# Side-chain substitutions in a minibinder against a bacterial DUF2218 protein

The site on this bacterial DUF2218 domain-containing protein poses a mixed chemical problem. Its helices are rich in arginine, lysine and histidine, with aromatic residues among them and in nearby loops, so a binder must cover nonpolar surface while leaving charged groups paired or in water.

Target sequence: MPRSIATVTTENASRYLRQLCKHWSHRFAVEYDPEDLRQGFIDFGDGRRKVWLTAEGTLLTLTASDEQAEGLPELEVIVAKHIQRFAFKEELEFVWKPES

Starting minibinder, 94 residues: SDEEEIERAFREVDEVQDFLNEVPKYSLEEQLATLEMIRRLLKILSEYMRIRAVRFAMEYLNEALRDLVNFTKGKFGREYVKEFEKDLPPKEPF

Predicted starting complex, target first:
């Protein structure tokens, strides 16, 4: 399965995890615990695209998956763009690397 | 100064973010007040679009406006948000 991983360093890792999951929970199948903001999962309902998030200390880890490999770069941009909106006061660096 | 106005606006954007994280616990009056705050913040920040952080905050506020309009409409009825629906940006696919 085509997957890409980015690890983002920020003091607000848990906050951004909550914000993204809350935002997309209105439109997509989202799993996260509002009382324990360590993990999140988003299924876009198209049989293709999924995103996992983990927040541990200052590390926000994002895993993007698209069953159509050519669509993965677009999903990477969508995820990063939304997080950057929440993080409007800081400049985040997203370096996406293929999962082996 | 411009910097002070922007910093104060950014603190209010933080308040909007906190509000949106817990929308279900707020009354109709509080939701309408927050809708007006978003509208006002968009006007203030539009004067500072040259600044990257301002552009990001405005993108957030446009999404927040849509999310809160939809929530308020669904919970209380469309008549309370008709005025704000005119301010909504074009819908994004995600």
């Amino acid at each position: 399965m085509p997957r890409s991983i980015a690890t983002v360093t920020t003091e607000n890792a848990s906050r951004y995890l909550r914000q993204l999951c809350k935002h997309w929970s209105h439109r997509f199948a989202v799993e996260y615990d509002p009382e324990d903001l360590r993990q999140g999962f988003i299924d876009f309902g198209d049989g293709r695209r999924k995103v996992w998030l983990t927040a541990e200390g200052t590390l926000l880890t994002l895993t993007a998956s698209d069953e159509q490999a050519e669509g993965l770069p677009e999903l990477e941009v969508i995820v990063a763009k939304h997080i950057q909106r929440f993080a409007f006061k800081e400049e985040l660096e997203f370096v996406w690397k293929p999962e082996s | 100064s411009d910097e002070e106005e922007i910093e104060r606006a950014f603190r209010e954007v933080d308040e909007v973010q906190d509000f949106l994280n817990e929308v279900p616990k707020y009354s109709l009056e509080e939701q309408l007040a927050t809708l007006e705050m978003i509208r006002r913040l968009l006007k203030i920040l539009s004067e500072y679009m040259r600044i990257r952080a301002v552009r990001f905050a405005m993108e957030y506020l446009n999404e927040a406006l849509r999310d809160l309009v939809n929530f308020t409409k669904g919970k209380f009825g469309r008549e309370y948000v008709k005025e704000f629906e005119k301010d909504l940006p074009p819908k994004e696919p995600f």

All structures, and all gains, losses and ties in binding, are computed estimates rather than measurements. Each step makes one or more substitutions in the working design, the best binder up to that point.

## 1. F56→L

F56, in binder helix 3, rests against target Q84 and F88. Predicted binding by the F56→L variant surpasses that of the starting design, and the substitution is carried forward. Leucine keeps the same partners, so touching them needs no aromatic ring. Binder E92 loses its salt bridge to target K81, and the contacts do not explain the gain.

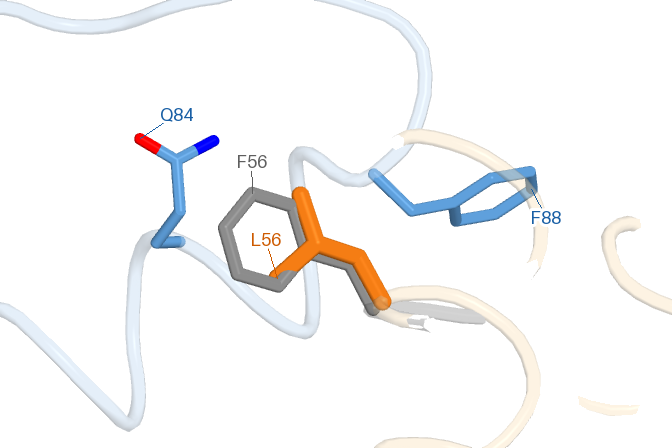
F56→L beside target Q84 and F88, with the old side chain gray, the new one orange and target residues blue. Each close-up shows one of several predicted models, with close polar atoms joined by dashes; the text goes by what most predictions agree on, which may be fewer bonds.

## 2. F94→G

The binder's last residue, F94, nestles among target W24, F28, F44, R49 and I78, and its backbone hydrogen-bonds to target R27. Modelled binding after F94→G is far worse than that of the working design. The variant cannot be placed reliably on the target, suggesting that the ring anchors the binder in this largely hydrophobic pocket.

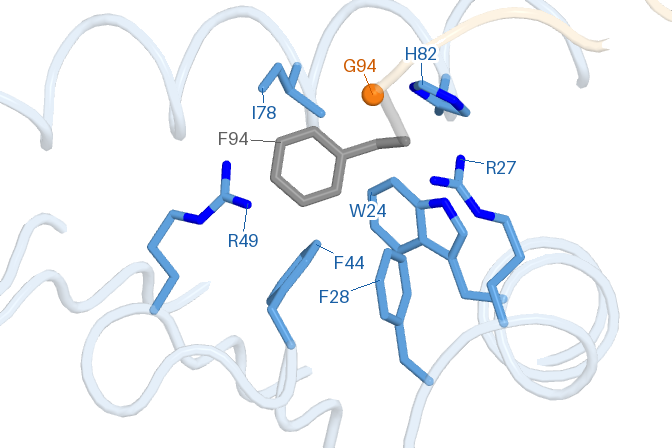
F94→G among target W24, F28, F44, R49 and I78.

## 3. F94→Y

F94→Y adds a hydroxyl to the ring that occupies this same pocket. The prediction places it below the working design. Tyrosine still touches target W24, F28, F44 and I78, but loses the R49 contact and the backbone bond to R27. The hydroxyl probably fits poorly in these nonpolar surroundings, and F94 stays.

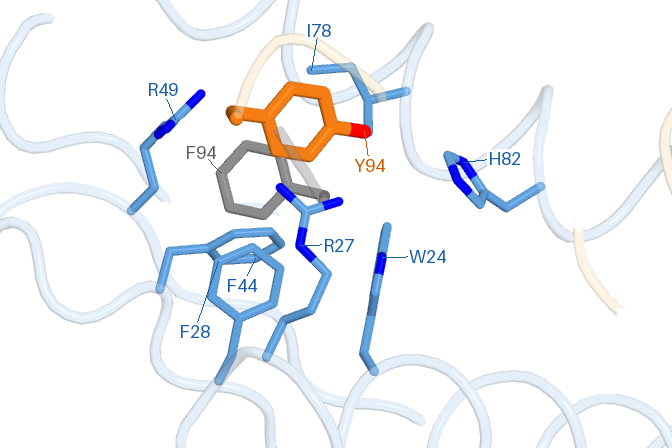
F94→Y near target W24, F28, F44 and I78, with the old binder laid onto the new pose.

## 4. F10→Y and L20→I

In binder helix 1, F10 lies against target F88 and K89, while L20 only grazes target K22. The pair is predicted to weaken binding greatly and is dropped. No dependable bound structure emerges. Either the added hydroxyl or the β-branched isoleucine could be responsible.

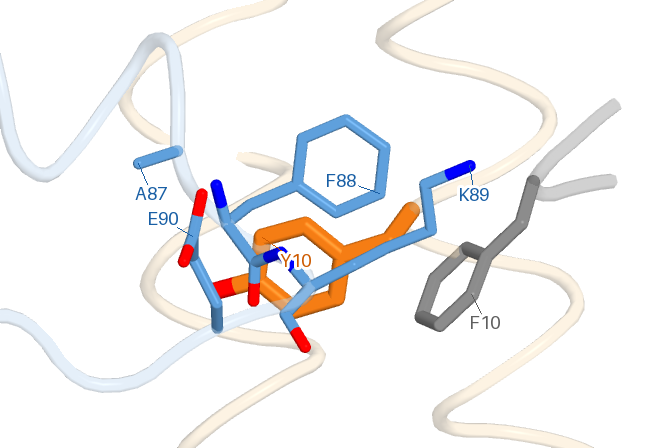
F10→Y near target F88 and K89, with the variant laid onto the earlier design's pose.

## 5. L56→R and K91→R

Binder L56 contacts target Q84 and F88, and K91, in the binder's terminal loop, sits near the like-charged target R27. Computed binding by this variant trails far behind that of the working design. R56 keeps leucine's neighbours and, along with binder R52, gains a salt bridge to target E91, while R91 makes no lasting contact. The cost of holding a charge against target F88 may outweigh the new bridges, though neither substitution is tested alone.

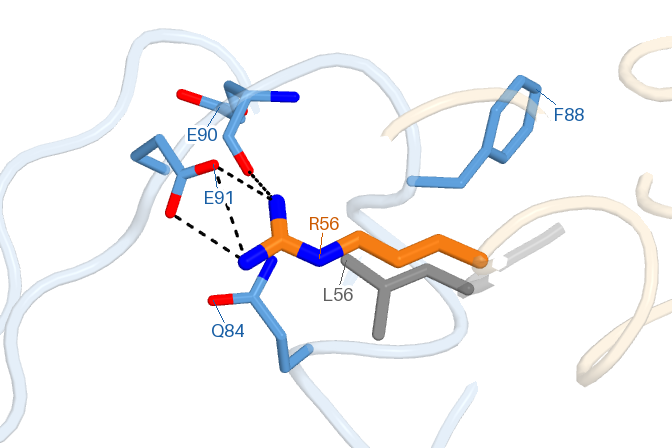
L56→R with target Q84, F88, E90 and E91.

## 6. P93→V

Binder P93 precedes the terminal phenylalanine and hydrogen-bonds through its backbone to target R27. Expected binding after P93→V is worse than that of the working design. Valine preserves the bond, so the loss may reflect a more flexible loop that holds F94 less firmly.

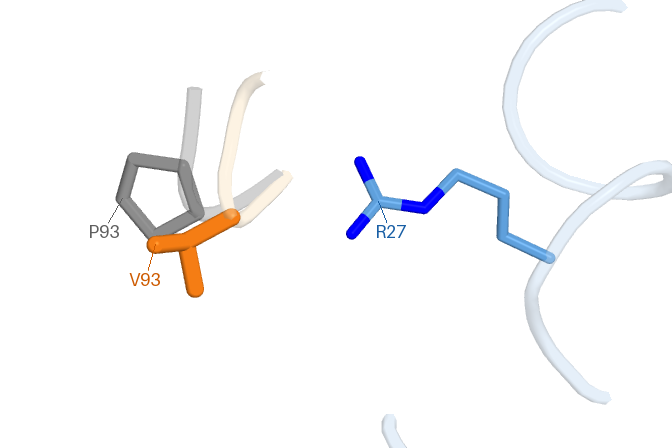
P93→V beside target R27.

## 7. P93→D

P93→D puts an acid where the binder's backbone meets target R27. The calculation places it far below the working design. Aspartate loses the backbone bond and only brushes target R27 and F28. As with valine, proline's rigidity is probably missed, and a charge opposite to arginine's does not compensate. P93 stays.

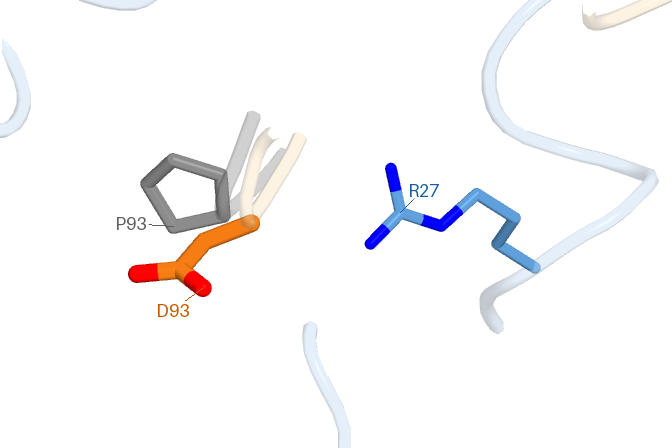
P93→D beside target R27.

## 8. E59→T

E59, in binder helix 3, lies along target R85 and forms a salt bridge with it. E59→T is predicted to weaken binding sharply and is not kept. The modelled complex is too uncertain to interpret. Threonine is short, neutral and less suited to a helix, so loss of the ion pair and of helical stability may both contribute.

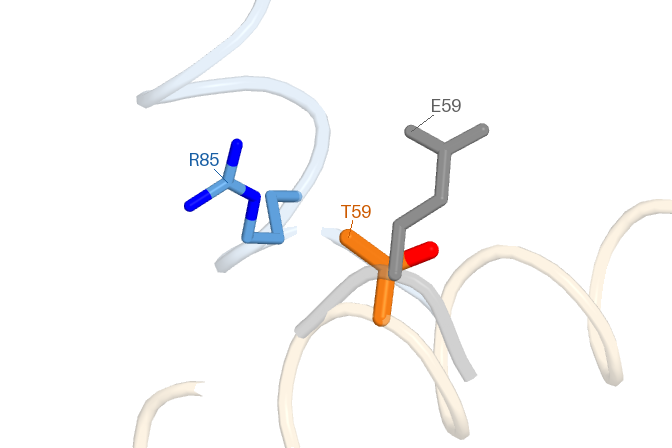
E59→T beside target R85.

## 9. N21→L

N21, in binder helix 1, touches target R18. Predicted binding by the N21→L variant far surpasses that of the working design, which it replaces. Leucine lies against target R18 and Q19, and a backbone hydrogen bond to R18 appears. Binder Q17 also trades a hydrogen bond with target R15 for one with Q19. The likely benefit is that leucine covers the nonpolar stems of long polar side chains, and it also favors a helix more than asparagine does.

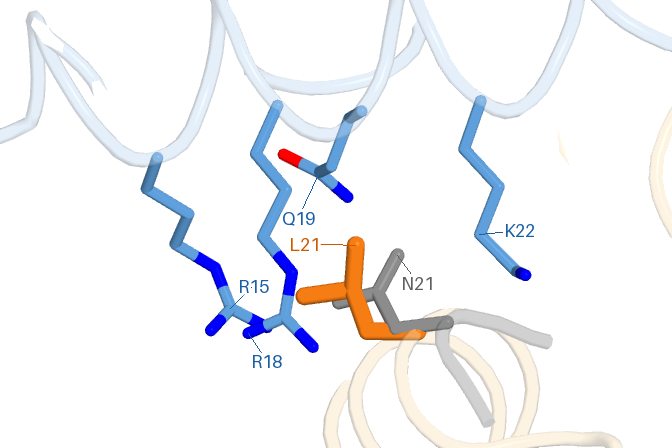
N21→L with target R15, R18, Q19 and K22.

## 10. D14→E

D14, in binder helix 1, forms a salt bridge with target K89. Modelled binding after D14→E is about on par with that of the working design, which keeps D14. The longer acid retains the bridge and reaches target F88, while binder Q17 loses its hydrogen bond to target Q19. These changes may cancel.

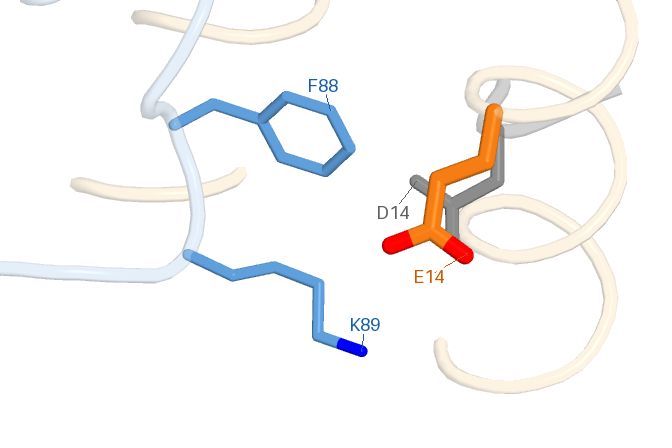
D14→E beside target F88 and K89.

## 11. F10→W

F10→W enlarges the binder ring that meets target F88 and K89. The prediction places it below the working design. Tryptophan keeps these contacts, but the bond from binder Q17 to target Q19 is lost, perhaps because the extra bulk shifts helix 1.

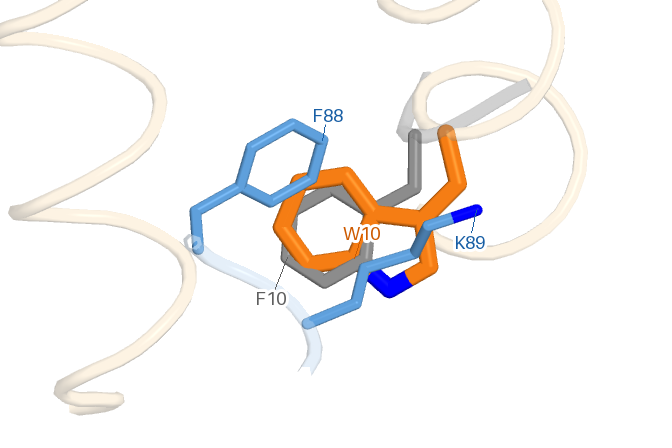
F10→W beside target F88 and K89.

## 12. L56→H and E59→N

Binder L56 rests on target Q84 and F88, and E59, a turn away, pairs with target R85. Together the substitutions are predicted to weaken binding greatly, and neither is kept. Histidine retains leucine's partners and hydrogen-bonds to target E91, while asparagine touches R85 without a salt bridge. Packing against target K89, H23 and H26 is lost elsewhere. The missing charge is a plausible cause, consistent with step 8, but histidine may contribute.

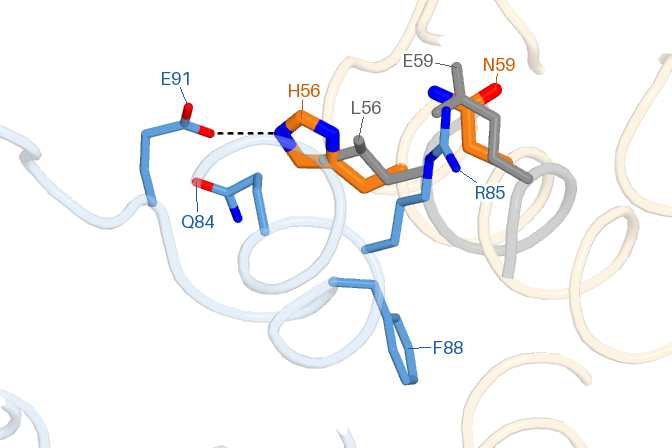
L56→H and E59→N with target Q84, R85, F88 and E91.

## 13. L20→Y and Y60→E

Binder L20 skims target K22, and Y60, in helix 3, covers target R85 and F86. Computed binding by this variant falls far short of that of the working design. The binder sits differently, with E60 forming salt bridges to target K81 and R85 and Y20 finding no stable partner. Losing the aromatic cover over F86 may be the main cost, although the effects are not separated.

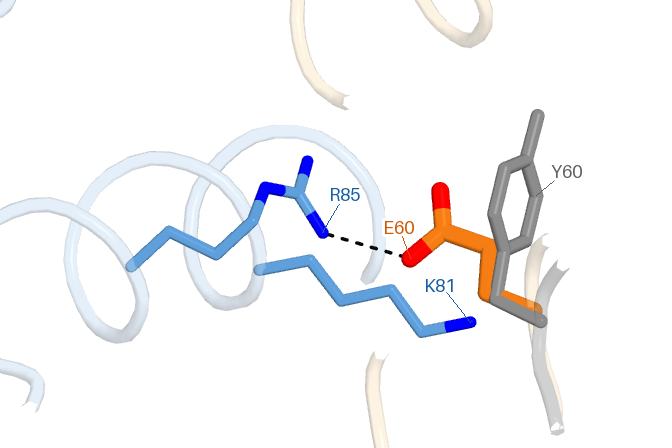
Y60→E near target K81 and R85, with the old binder laid onto the new pose.

## 14. P24→E and E63→M

P24, in binder helix 1, has no consistent target contact. Binder E63, in helix 3, touches target H23 and forms a salt bridge with R85. Expected binding after both substitutions is better than that of the working design, and both are carried forward.

E24 forms a salt bridge with target K22, while M63 gives up the ion pair but lies against target H23, R85 and F86. Binder L21 gains contact with K22 and loses its backbone bond to target R18. The new charge pair, the wider nonpolar contact or the removal of a helical proline could each help.

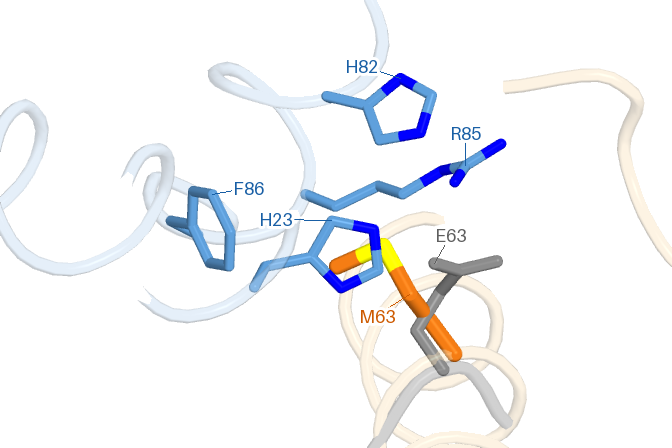
E63→M with target H23, H82, R85 and F86.

## 15. Q17→I and F84→E

Binder Q17 hydrogen-bonds to target Q19 and the backbone of target F86, whereas F84, in binder helix 4, has no regular partner on the target. The calculation places the pair below the working design. Isoleucine touches Q19 but cannot make these bonds, and E84 stays out of contact. The lost bonds are a likely cause, though F84→E might also unsettle the binder's fold.

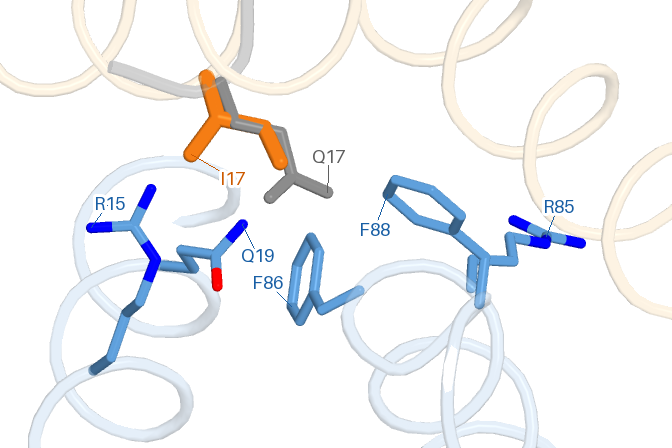
Q17→I with target R15, Q19, R85, F86 and F88.

## 16. D14→Y and L56→Y

Binder D14 pairs with target K89, and L56 meets target Q84 and F88. The substitutions are predicted to leave binding about unchanged and are not adopted. Y14 lies against F88 and K89, and binder E7 takes over the salt bridge to K89. Y56 keeps leucine's partners and adds a hydrogen bond to target E91. Both positions may tolerate a ring, or a gain at one may mask a loss at the other.

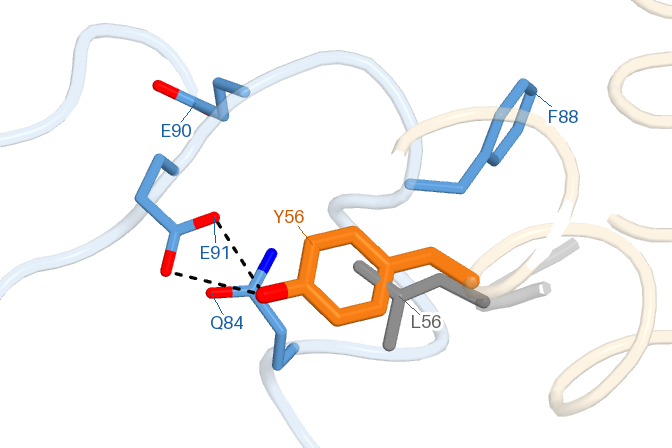
L56→Y with target Q84, F88, E90 and E91.

## Final design and the target's preferences

The best design is that of step 14, carrying F56→L, N21→L, P24→E and E63→M. Its interface is confidently modelled, and its predicted binding is far better than that of the starting design.

Final sequence: SDEEEIERAFREVDEVQDFLLEVEKYSLEEQLATLEMIRRLLKILSEYMRIRAVRLAMEYLNMALRDLVNFTKGKFGREYVKEFEKDLPPKEPF

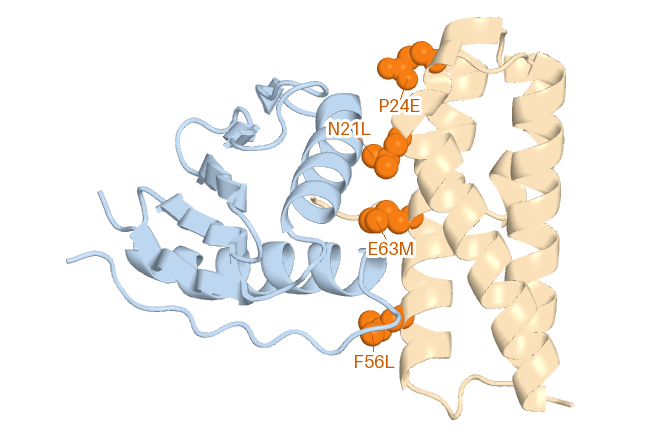
The final complex, with the target pale blue, the binder pale orange and side chains that differ from the start as orange spheres.

The predictions favor nonpolar contacts bordered by acids that pair with the target's basic residues. In the binder's tail, they favor phenylalanine at 94 for the pocket around target W24, F44 and I78, with proline at 93. In helix 1, they favor phenylalanine at 10, either acid at 14, probably a hydrogen-bonding glutamine at 17, and especially leucine at 21. In helix 3, they favor leucine at 56 against target F88, glutamate at 59 against target R85, and probably an aromatic residue at 60. Glutamate at 24 and methionine at 63 are supported only as a pair.

The predictions disfavor removing or hydroxylating the binder's F94 ring, replacing P93, neutralizing E59 and enlarging F10. Arginine and histidine at 56 are also suspect, though tested only alongside other substitutions. Extra salt bridges are a poor guide on their own, since several variants gain them and are still predicted to bind far worse.